# Side-chain substitutions in a minibinder against a DUF905 protein

The target is a DUF905 domain-containing protein from Gammaproteobacteria.

Target sequence: MNEARAVLPDDTFTREQAEAVAAQYTNVVTEEGQGAHFRLVLLHEGFMTWWAWNFEQGSRGEINHAIKRYGIRKSQ

Starting binder sequence: SPERAERIERFMIEVIEDEQEDIREILEASGGSPAAKAQVYRRIDKISELVLNVTRRPPSPELKKVYGRFMRRAEEELERYQ

Folding the sequences together gives this model.
Amino acid sequence: MNEARAVLPDDTFTREQAEAVAAQYTNVVTEEGQGAHFRLVLLHEGFMTWWAWNFEQGSRGEINHAIKRYGIRKSQ
Amino acid sequence: SPERAERIERFMIEVIEDEQEDIREILEASGGSPAAKAQVYRRIDKISELVLNVTRRPPSPELKKVYGRFMRRAEEELERYQ
């Protein structure tokens, strides 16, 4: 049977989603990991204060919430 | 600079306090489901990593206090749904 159904819900994110988000905020960047892994990082004065790997369960909801609360939108 | 470190710590305290509320809400909404508990443990690990990696300086007494309270309350919340 499909073991993917026993894995946590589909609230991960794609590179396209991460890059689209990072482009909107001065304090949000994408960082490459090993292999195909990457993460979205929330910065505060250059310091990483939250992160979410593309493969982590719940990562999209967690990082979206953090960005809504702490993100600094780019001007104009 | 000492002023920048203080601002970073103040921001971290804000994050920790928000996280405590988020954890409580996650567990309440799910009734403590295994998936929700797994998410909560991951968030606790991230908070611990954040505190341990603050600017290569020991955390201030205030940050230690906030972190200690967070860990105690997070454990209490998880036990509520055992």
């Amino acid at each position: 049977m499909n073991e993917a159904r026993a894995v946590l819900p589909d609230d991960t994110f794609t590179r396209e989603q991460a890059e689209a988000v990072a482009a909107q905020y001065t304090n949000v960047v994408t960082e490459e990991g090993q292999g195909a892994h990457f993460r979205l990082v929330l910065l505060h004065e250059g310091f990483m204060t939250w992160w979410a790997w593309n493969f982590e369960q719940g990562s999209r909801g967690e990082i979206n919430h953090a960005i809504k609360r702490y993100g600094i939108r780019k001007s104009q | 600079s000492p002023e920048r470190a203080e601002r970073i710590e103040r921001f971290m305290i804000e994050v920790i306090e928000d996280e405590q509320e988020d954890i409580r809400e996650i567990l309440e909404a799910s009734g403590g489901s295994p998936a929700a508990k797994a998410q909560v443990y991951r968030r606790i690990d991230k908070i611990s990593e954040l505190v341990l990696n603050v600017t290569r300086r020991p955390p201030s007494p205030e940050l230690k206090k906030v972190y200690g309270r967070f860990m105690r309350r997070a454990e209490e919340e998880l036990e509520r749904y055992q």

All structures here are computed, and every effect on binding is a prediction drawn from them rather than a measurement.

## Step 1: p.Phe11Leu, p.Ile47Phe and p.Val54Leu

Versus the starting binder, our first template, the variant with p.Phe11Leu, p.Ile47Phe and p.Val54Leu is predicted to be the weaker binder. In the template, Phe11 of helix 1 rests against target His44, Thr49 and Tyr70. Ile47 of helix 2 grazes target Trp50, and the loop residue Val54 lies against target Phe47. The variant cannot be placed reliably on the target, so its contacts are unknown. All three side chains remain hydrophobic, which suggests that shape matters, but none can be singled out. The template stays.

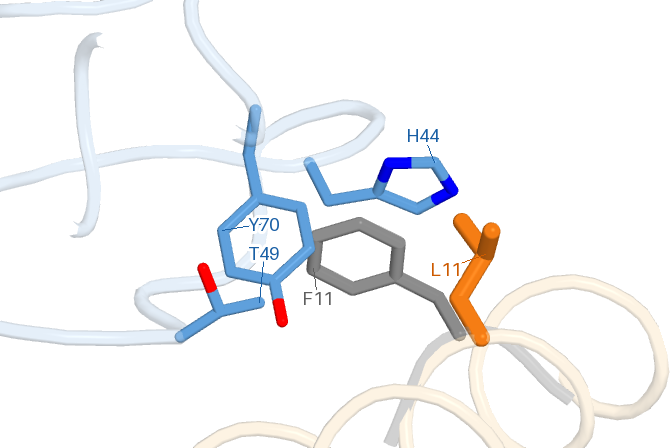
Binder p.Phe11Leu, overlaid on the template's pose near target His44, Thr49 and Tyr70, with the old side chain gray, the new one orange and target residues blue. Dashes in these pictures mark polar contacts in a single prediction; the description keeps to bonds found in a majority of the models.

## Step 2: p.Arg4Trp, p.Phe11His and p.Val54Leu

When introduced together, p.Arg4Trp, p.Phe11His and p.Val54Leu are predicted to impair binding. Arg4, early in helix 1, donates a hydrogen bond to the backbone of target Glu45, an arrangement that a rigid indole may struggle to copy. Histidine keeps a ring at position 11, but a smaller and more polar one. Again there is no dependable model of the complex, and the loss cannot be apportioned. The template is retained.

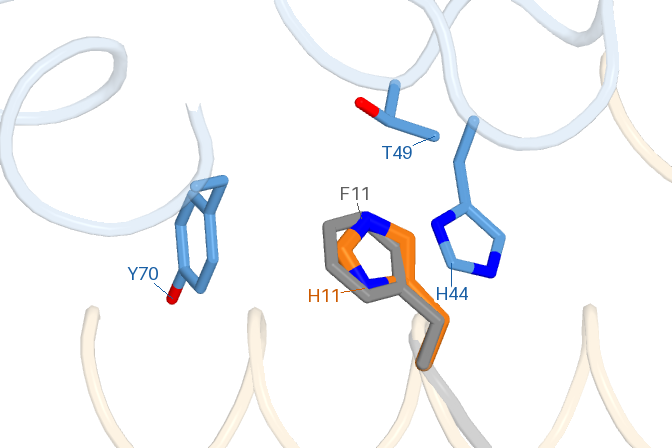
Binder p.Phe11His, overlaid on the template's pose, with target His44, Thr49 and Tyr70.

## Step 3: p.Arg7His

For p.Arg7His, the predicted direction of binding is downward. Arg7 of helix 1 lies against Glu45 in a target loop and forms a salt bridge with it. Histidine is shorter and mostly uncharged at neutral pH, so it probably cannot maintain this pairing, although the variant's placement is too uncertain to show that. Arg7 is kept.

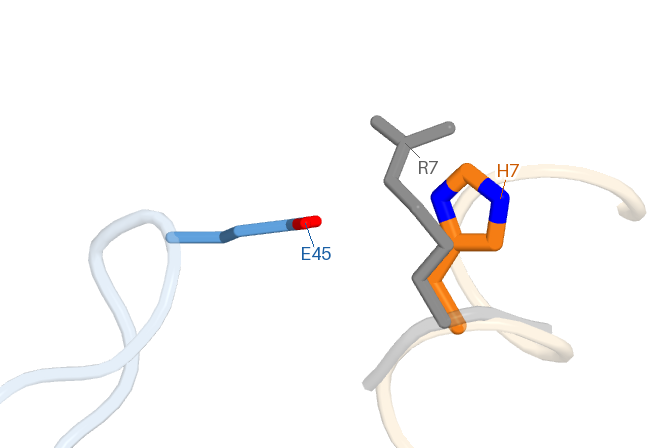
Binder p.Arg7His beside target Glu45.

## Step 4: p.Glu49Gly

Predicted affinity following p.Glu49Gly turns out about the same. Glu49 of helix 2 leans on Trp51 in a target strand, and glycine removes that side chain altogether. The variant has no well-defined position on the target, but the similar outcome suggests that glutamate contributes little beside this aromatic ring. The substitution is not adopted.

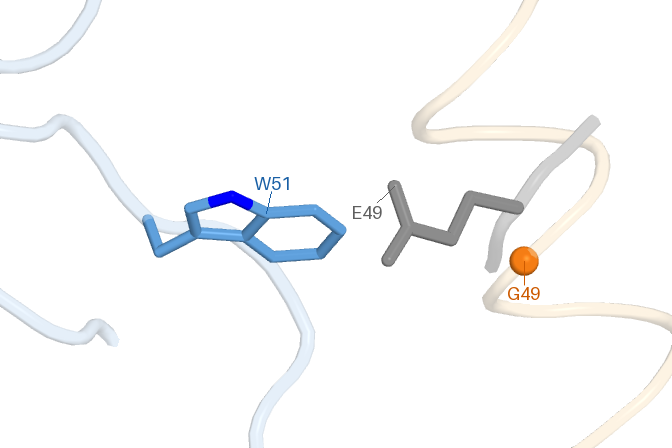
Binder p.Glu49Gly beside target Trp51.

## Step 5: p.Glu19Gln, p.Arg42Leu and p.Glu49Leu

For the binder in complex with the target, p.Glu19Gln, p.Arg42Leu and p.Glu49Leu together are predicted to enhance affinity greatly. Gln19 in helix 1 keeps its predecessor's contact with target Trp50, and Leu49 keeps the contact with target Trp51. Leu42 in helix 2 gives up arginine's hydrogen bond to the backbone of target Gln57 and only brushes target Glu56 and Glu62. Elsewhere, binder Ile47 and Leu50 settle against Trp50, while binder Asp22 loses its hydrogen bond to target His65.

Burying a carboxylate is costly, so removing two from beside the tryptophans is a plausible source of the gain, though this step cannot separate the three substitutions. The variant becomes the template.

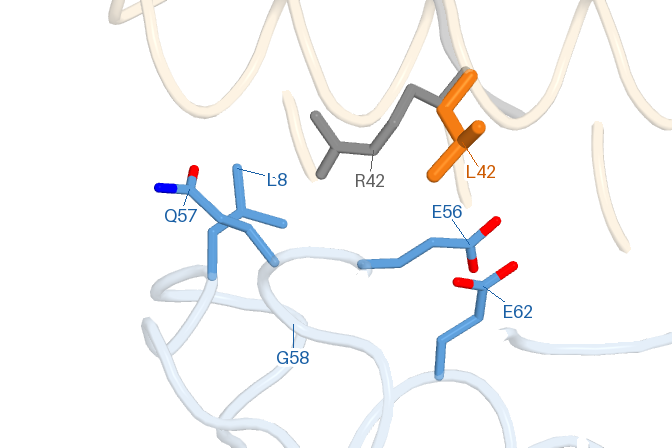
Binder p.Arg42Leu with target Leu8, Glu56, Gln57, Gly58 and Glu62.

## Step 6: p.Phe11Leu

Versus the new template, the p.Phe11Leu variant is predicted to be much the weaker binder. Leucine still touches target His44, Thr49 and Tyr70, so the identity of its neighbors does not explain the loss. A broad, flat ring probably fits between them better than a smaller, branched side chain. Here the substitution is tested alone, so the effect belongs to position 11. Phe11 stays.

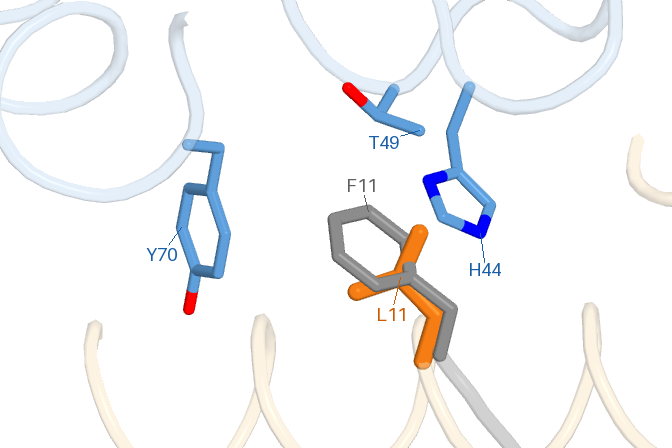
Binder p.Phe11Leu with target His44, Thr49 and Tyr70.

## Step 7: p.Glu14Arg

When introduced into this binder, p.Glu14Arg is predicted to improve binding. Glu14 of helix 1 hardly reaches Tyr70 on the target helix, whereas arginine lies against it. A long side chain ending in a flat guanidinium group suits an aromatic neighbor, which may explain the gain. Binder Val54 loosens its contact with target Phe47, yet the balance is favorable, and Arg14 joins the template.

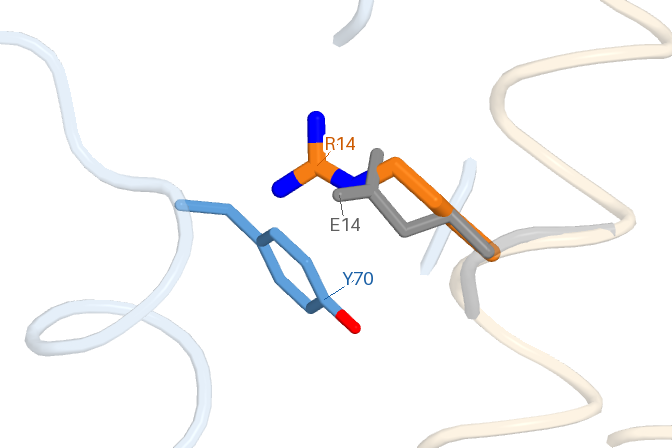
Binder p.Glu14Arg beside target Tyr70.

## Step 8: p.Lys46Phe

With p.Lys46Phe, predicted binding moves sharply downward. Lys46 of helix 2 does several jobs: it lies along target Trp50 and Trp51, donates a hydrogen bond to the Trp51 backbone, and forms salt bridges with target Glu56 and Glu62. Phenylalanine offers a hydrophobic surface but neither a donor nor a charge. Losing those polar interactions is the likely cause, although the variant yields no trustworthy model of the complex. Lys46 is retained.

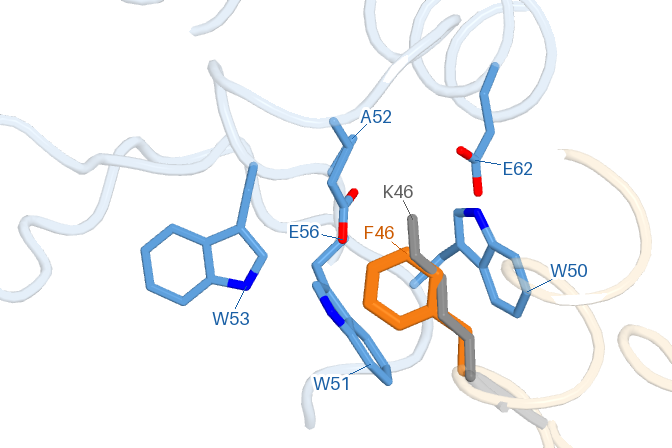
Binder p.Lys46Phe, overlaid on the template's pose, with target Trp50, Trp51, Ala52, Trp53, Glu56 and Glu62.

## Step 9: p.Val54Thr

Computed affinity following p.Val54Thr is essentially unchanged. Val54 now only skims target Phe47, and the similarly shaped threonine skims both Phe47 and neighboring Met48. Exchanging a methyl group for a hydroxyl seems to matter little at such a light contact. The template keeps valine.

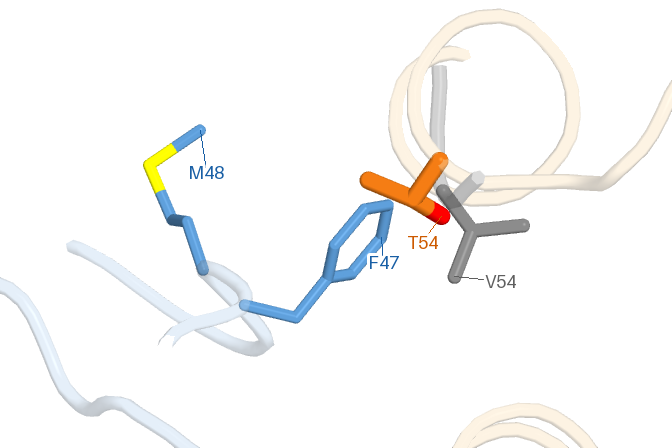
Binder p.Val54Thr with target Phe47 and Met48.

## Step 10: p.Phe11Gly, p.Ala35Gly and p.Leu42Phe

The combination of p.Phe11Gly, p.Ala35Gly and p.Leu42Phe is predicted to reduce affinity greatly. Glycine strips away the ring at position 11. Ala35 has no lasting contact with the target, but glycine there may destabilize helix 2. Leu42, which now rests on target Glu56, becomes bulkier. The variant's contacts cannot be read with confidence. Step 6 makes the loss of Phe11 a reasonable suspect, without excluding the others, and the template stands.

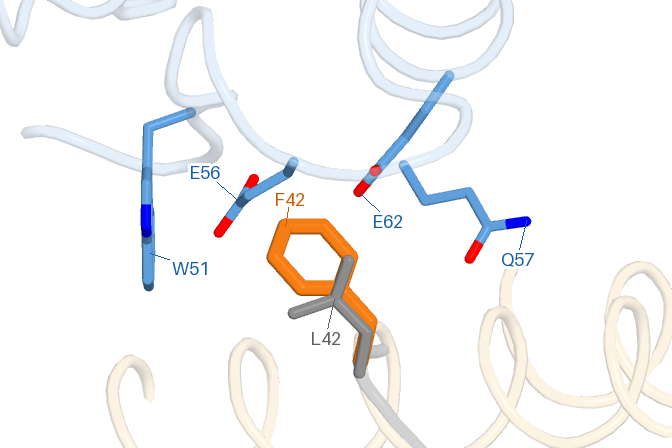
Binder p.Leu42Phe, overlaid on the template's pose, with target Trp51, Glu56, Gln57 and Glu62.

## Step 11: p.Leu42Arg

Versus the template, the p.Leu42Arg variant is probably the stronger binder. Like leucine, arginine lies against target Glu56, but it also forms salt bridges with Glu56 and Glu62 and restores the hydrogen bond to the Gln57 backbone. Binder Lys46 gives up its own bridge to Glu56. A positive charge appears to suit this acidic patch, and the variant becomes the template.

Because this substitution restores the starting residue, it suggests that the gain in step 5 comes from Gln19, Leu49 or both. A successful combination can conceal an unfavorable member.

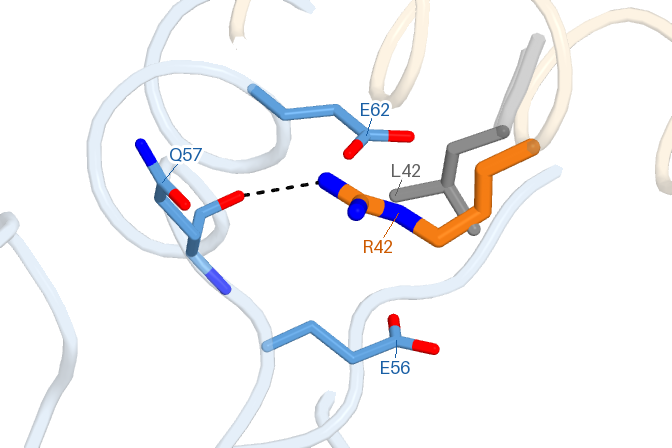
Binder p.Leu42Arg with target Glu56, Gln57 and Glu62.

## Step 12: p.Ile8His, p.Phe11Leu and p.Asp18Tyr

Introduced together, p.Ile8His, p.Phe11Leu and p.Asp18Tyr are predicted to impair binding severely. All lie in helix 1. His8 keeps isoleucine's contact with target Phe47, while Leu11 touches target His44 and Thr49 but loses Tyr70. Tyr18 spreads over target His65, Ala66, Arg69 and Tyr70, at the cost of aspartate's salt bridge to Arg69 and hydrogen bond to Tyr70. Binder Asp22 also loses its bridge to Arg69, although Lys46 regains one to target Glu56.

The wider contact evidently fails to offset the losses. Since p.Phe11Leu is costly alone, the effects of the other two remain uncertain. None is kept.

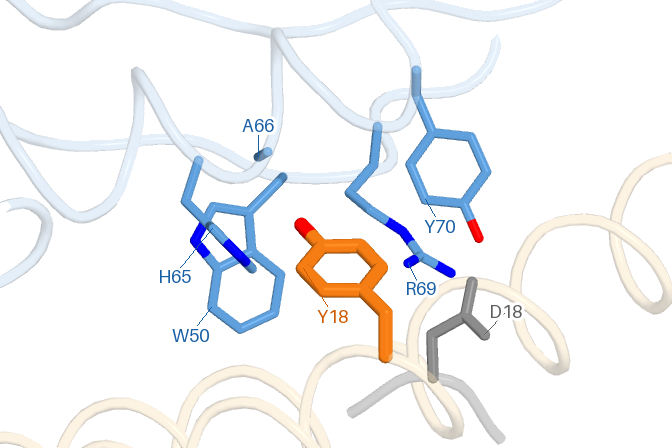
Binder p.Asp18Tyr with target Trp50, His65, Ala66, Arg69 and Tyr70.

## Step 13: p.Asp18Gly, p.Ala35Leu and p.Gln39Lys

For p.Asp18Gly, p.Ala35Leu and p.Gln39Lys combined, the predicted trend in binding is downward. Gly18 scarcely touches target Arg69 and lacks both of aspartate's polar interactions. In helix 2, Leu35 makes firmer contact with target Gln57 than alanine does, while Lys39 grazes only target Gly58, where glutamine also reaches Gln57. Binder Arg14 gains a backbone hydrogen bond with target Tyr70, and Asp22 recovers its bond to target His65. Removing Asp18 may outweigh these additions, but it is not tested alone. The template is unchanged.

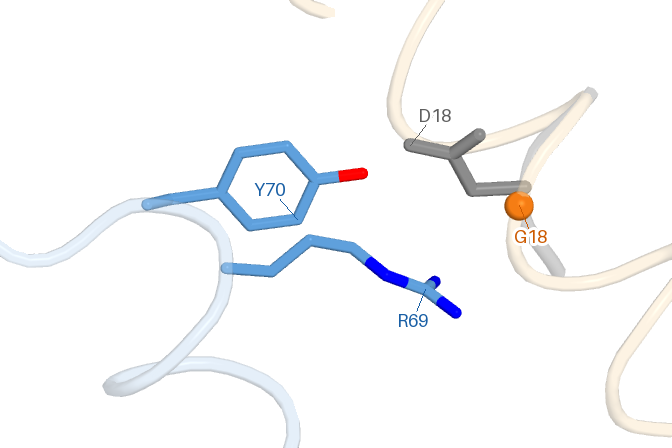
Binder p.Asp18Gly with target Arg69 and Tyr70.

## Step 14: p.Arg42Glu

Predicted affinity following p.Arg42Glu turns out far lower. The salt bridges and the hydrogen bond to target Gln57 disappear, and a negative charge now sits close to target Glu56 and Glu62, probably repelling them. Binder Arg4 also loses contact with target Phe47, and binder Arg43 with target Trp50. Arg42 stays.

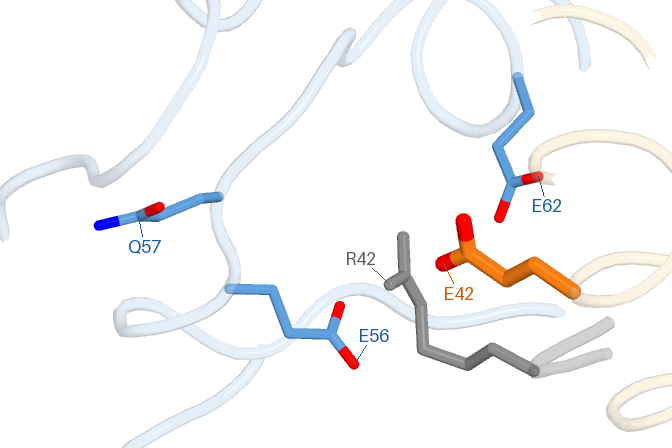
Binder p.Arg42Glu with target Glu56, Gln57 and Glu62.

## Step 15: p.Arg42Phe

In the modeled complex, p.Arg42Phe is an affinity-reducing change. The ring rests on target Glu56 but supplies no salt bridge or hydrogen bond. Binder Arg43 again leaves target Trp50, while Arg4 gains contact with target Glu45. The results at position 42 fit an electrostatic explanation: positive arginine does best, neutral leucine and phenylalanine fall short, and negative glutamate falls far short. Arginine is retained.

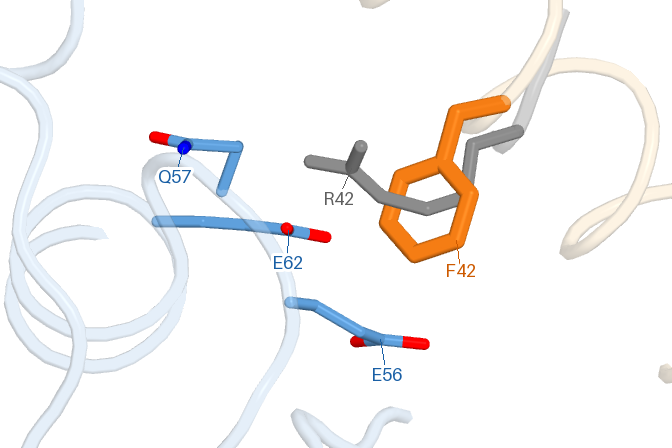
Binder p.Arg42Phe with target Glu56, Gln57 and Glu62.

## Step 16: p.Met12Leu

Versus the template, the p.Met12Leu variant is probably an equally good binder. Met12 of helix 1 touches target Phe47 in the starting design, but in this template neither methionine nor leucine makes a persistent contact, which may explain the tolerance. A new contact between binder Ile26 and target Leu8 brings no evident benefit. Methionine stays.

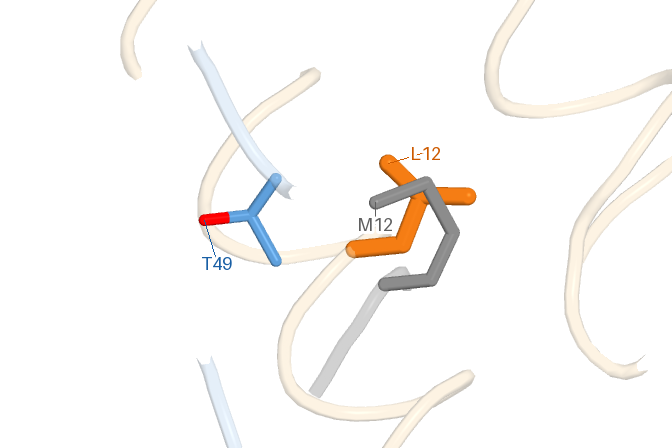
Binder p.Met12Leu near target Thr49.

## The resulting binder

The best design is the template from step 11, which differs from the start by p.Glu14Arg, p.Glu19Gln and p.Glu49Leu. It is predicted to bind far better than the starting binder, and its interface is modeled with confidence.

Final binder sequence: SPERAERIERFMIRVIEDQQEDIREILEASGGSPAAKAQVYRRIDKISLLVLNVTRRPPSPELKKVYGRFMRRAEEELERYQ

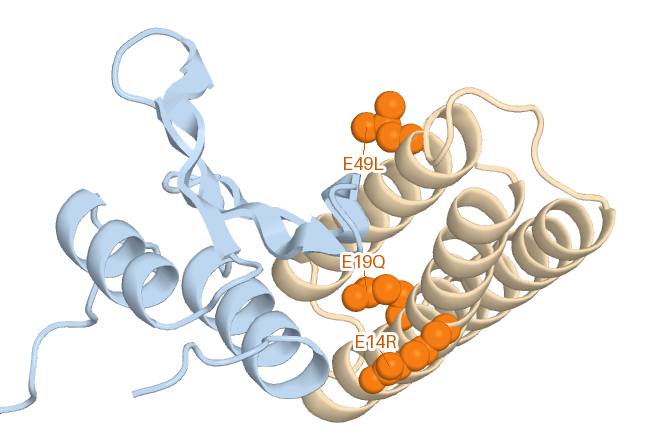
The whole final complex, with the target pale blue, the binder pale orange and the side chains that differ from the start as orange spheres.

## What the target wants from a binder

Along binder helix 1, the predictions favor phenylalanine at position 11, against target His44, Thr49 and Tyr70, and arginine at position 14, against Tyr70. They also favor Arg7 opposite target Glu45. Binder Asp18 and Asp22 pair with target Arg69 in the final model, though neither is tested alone.

Around target Trp50 and Trp51, the favored arrangement is largely uncharged: binder Gln19 and Leu49, whose individual contributions are unresolved, supported by Val15, Ile47 and Leu50. The neighboring acidic patch of target Glu56 and Glu62 calls for long, positive side chains. Binder Arg42 and Lys46 supply these and also donate hydrogen bonds to the target backbone.

Binder positions 12 and 54 tolerate the conservative substitutions tried. The predictions argue against shrinking Phe11, replacing Arg7, Arg42 or Lys46 with uncharged residues, and placing a negative charge at position 42.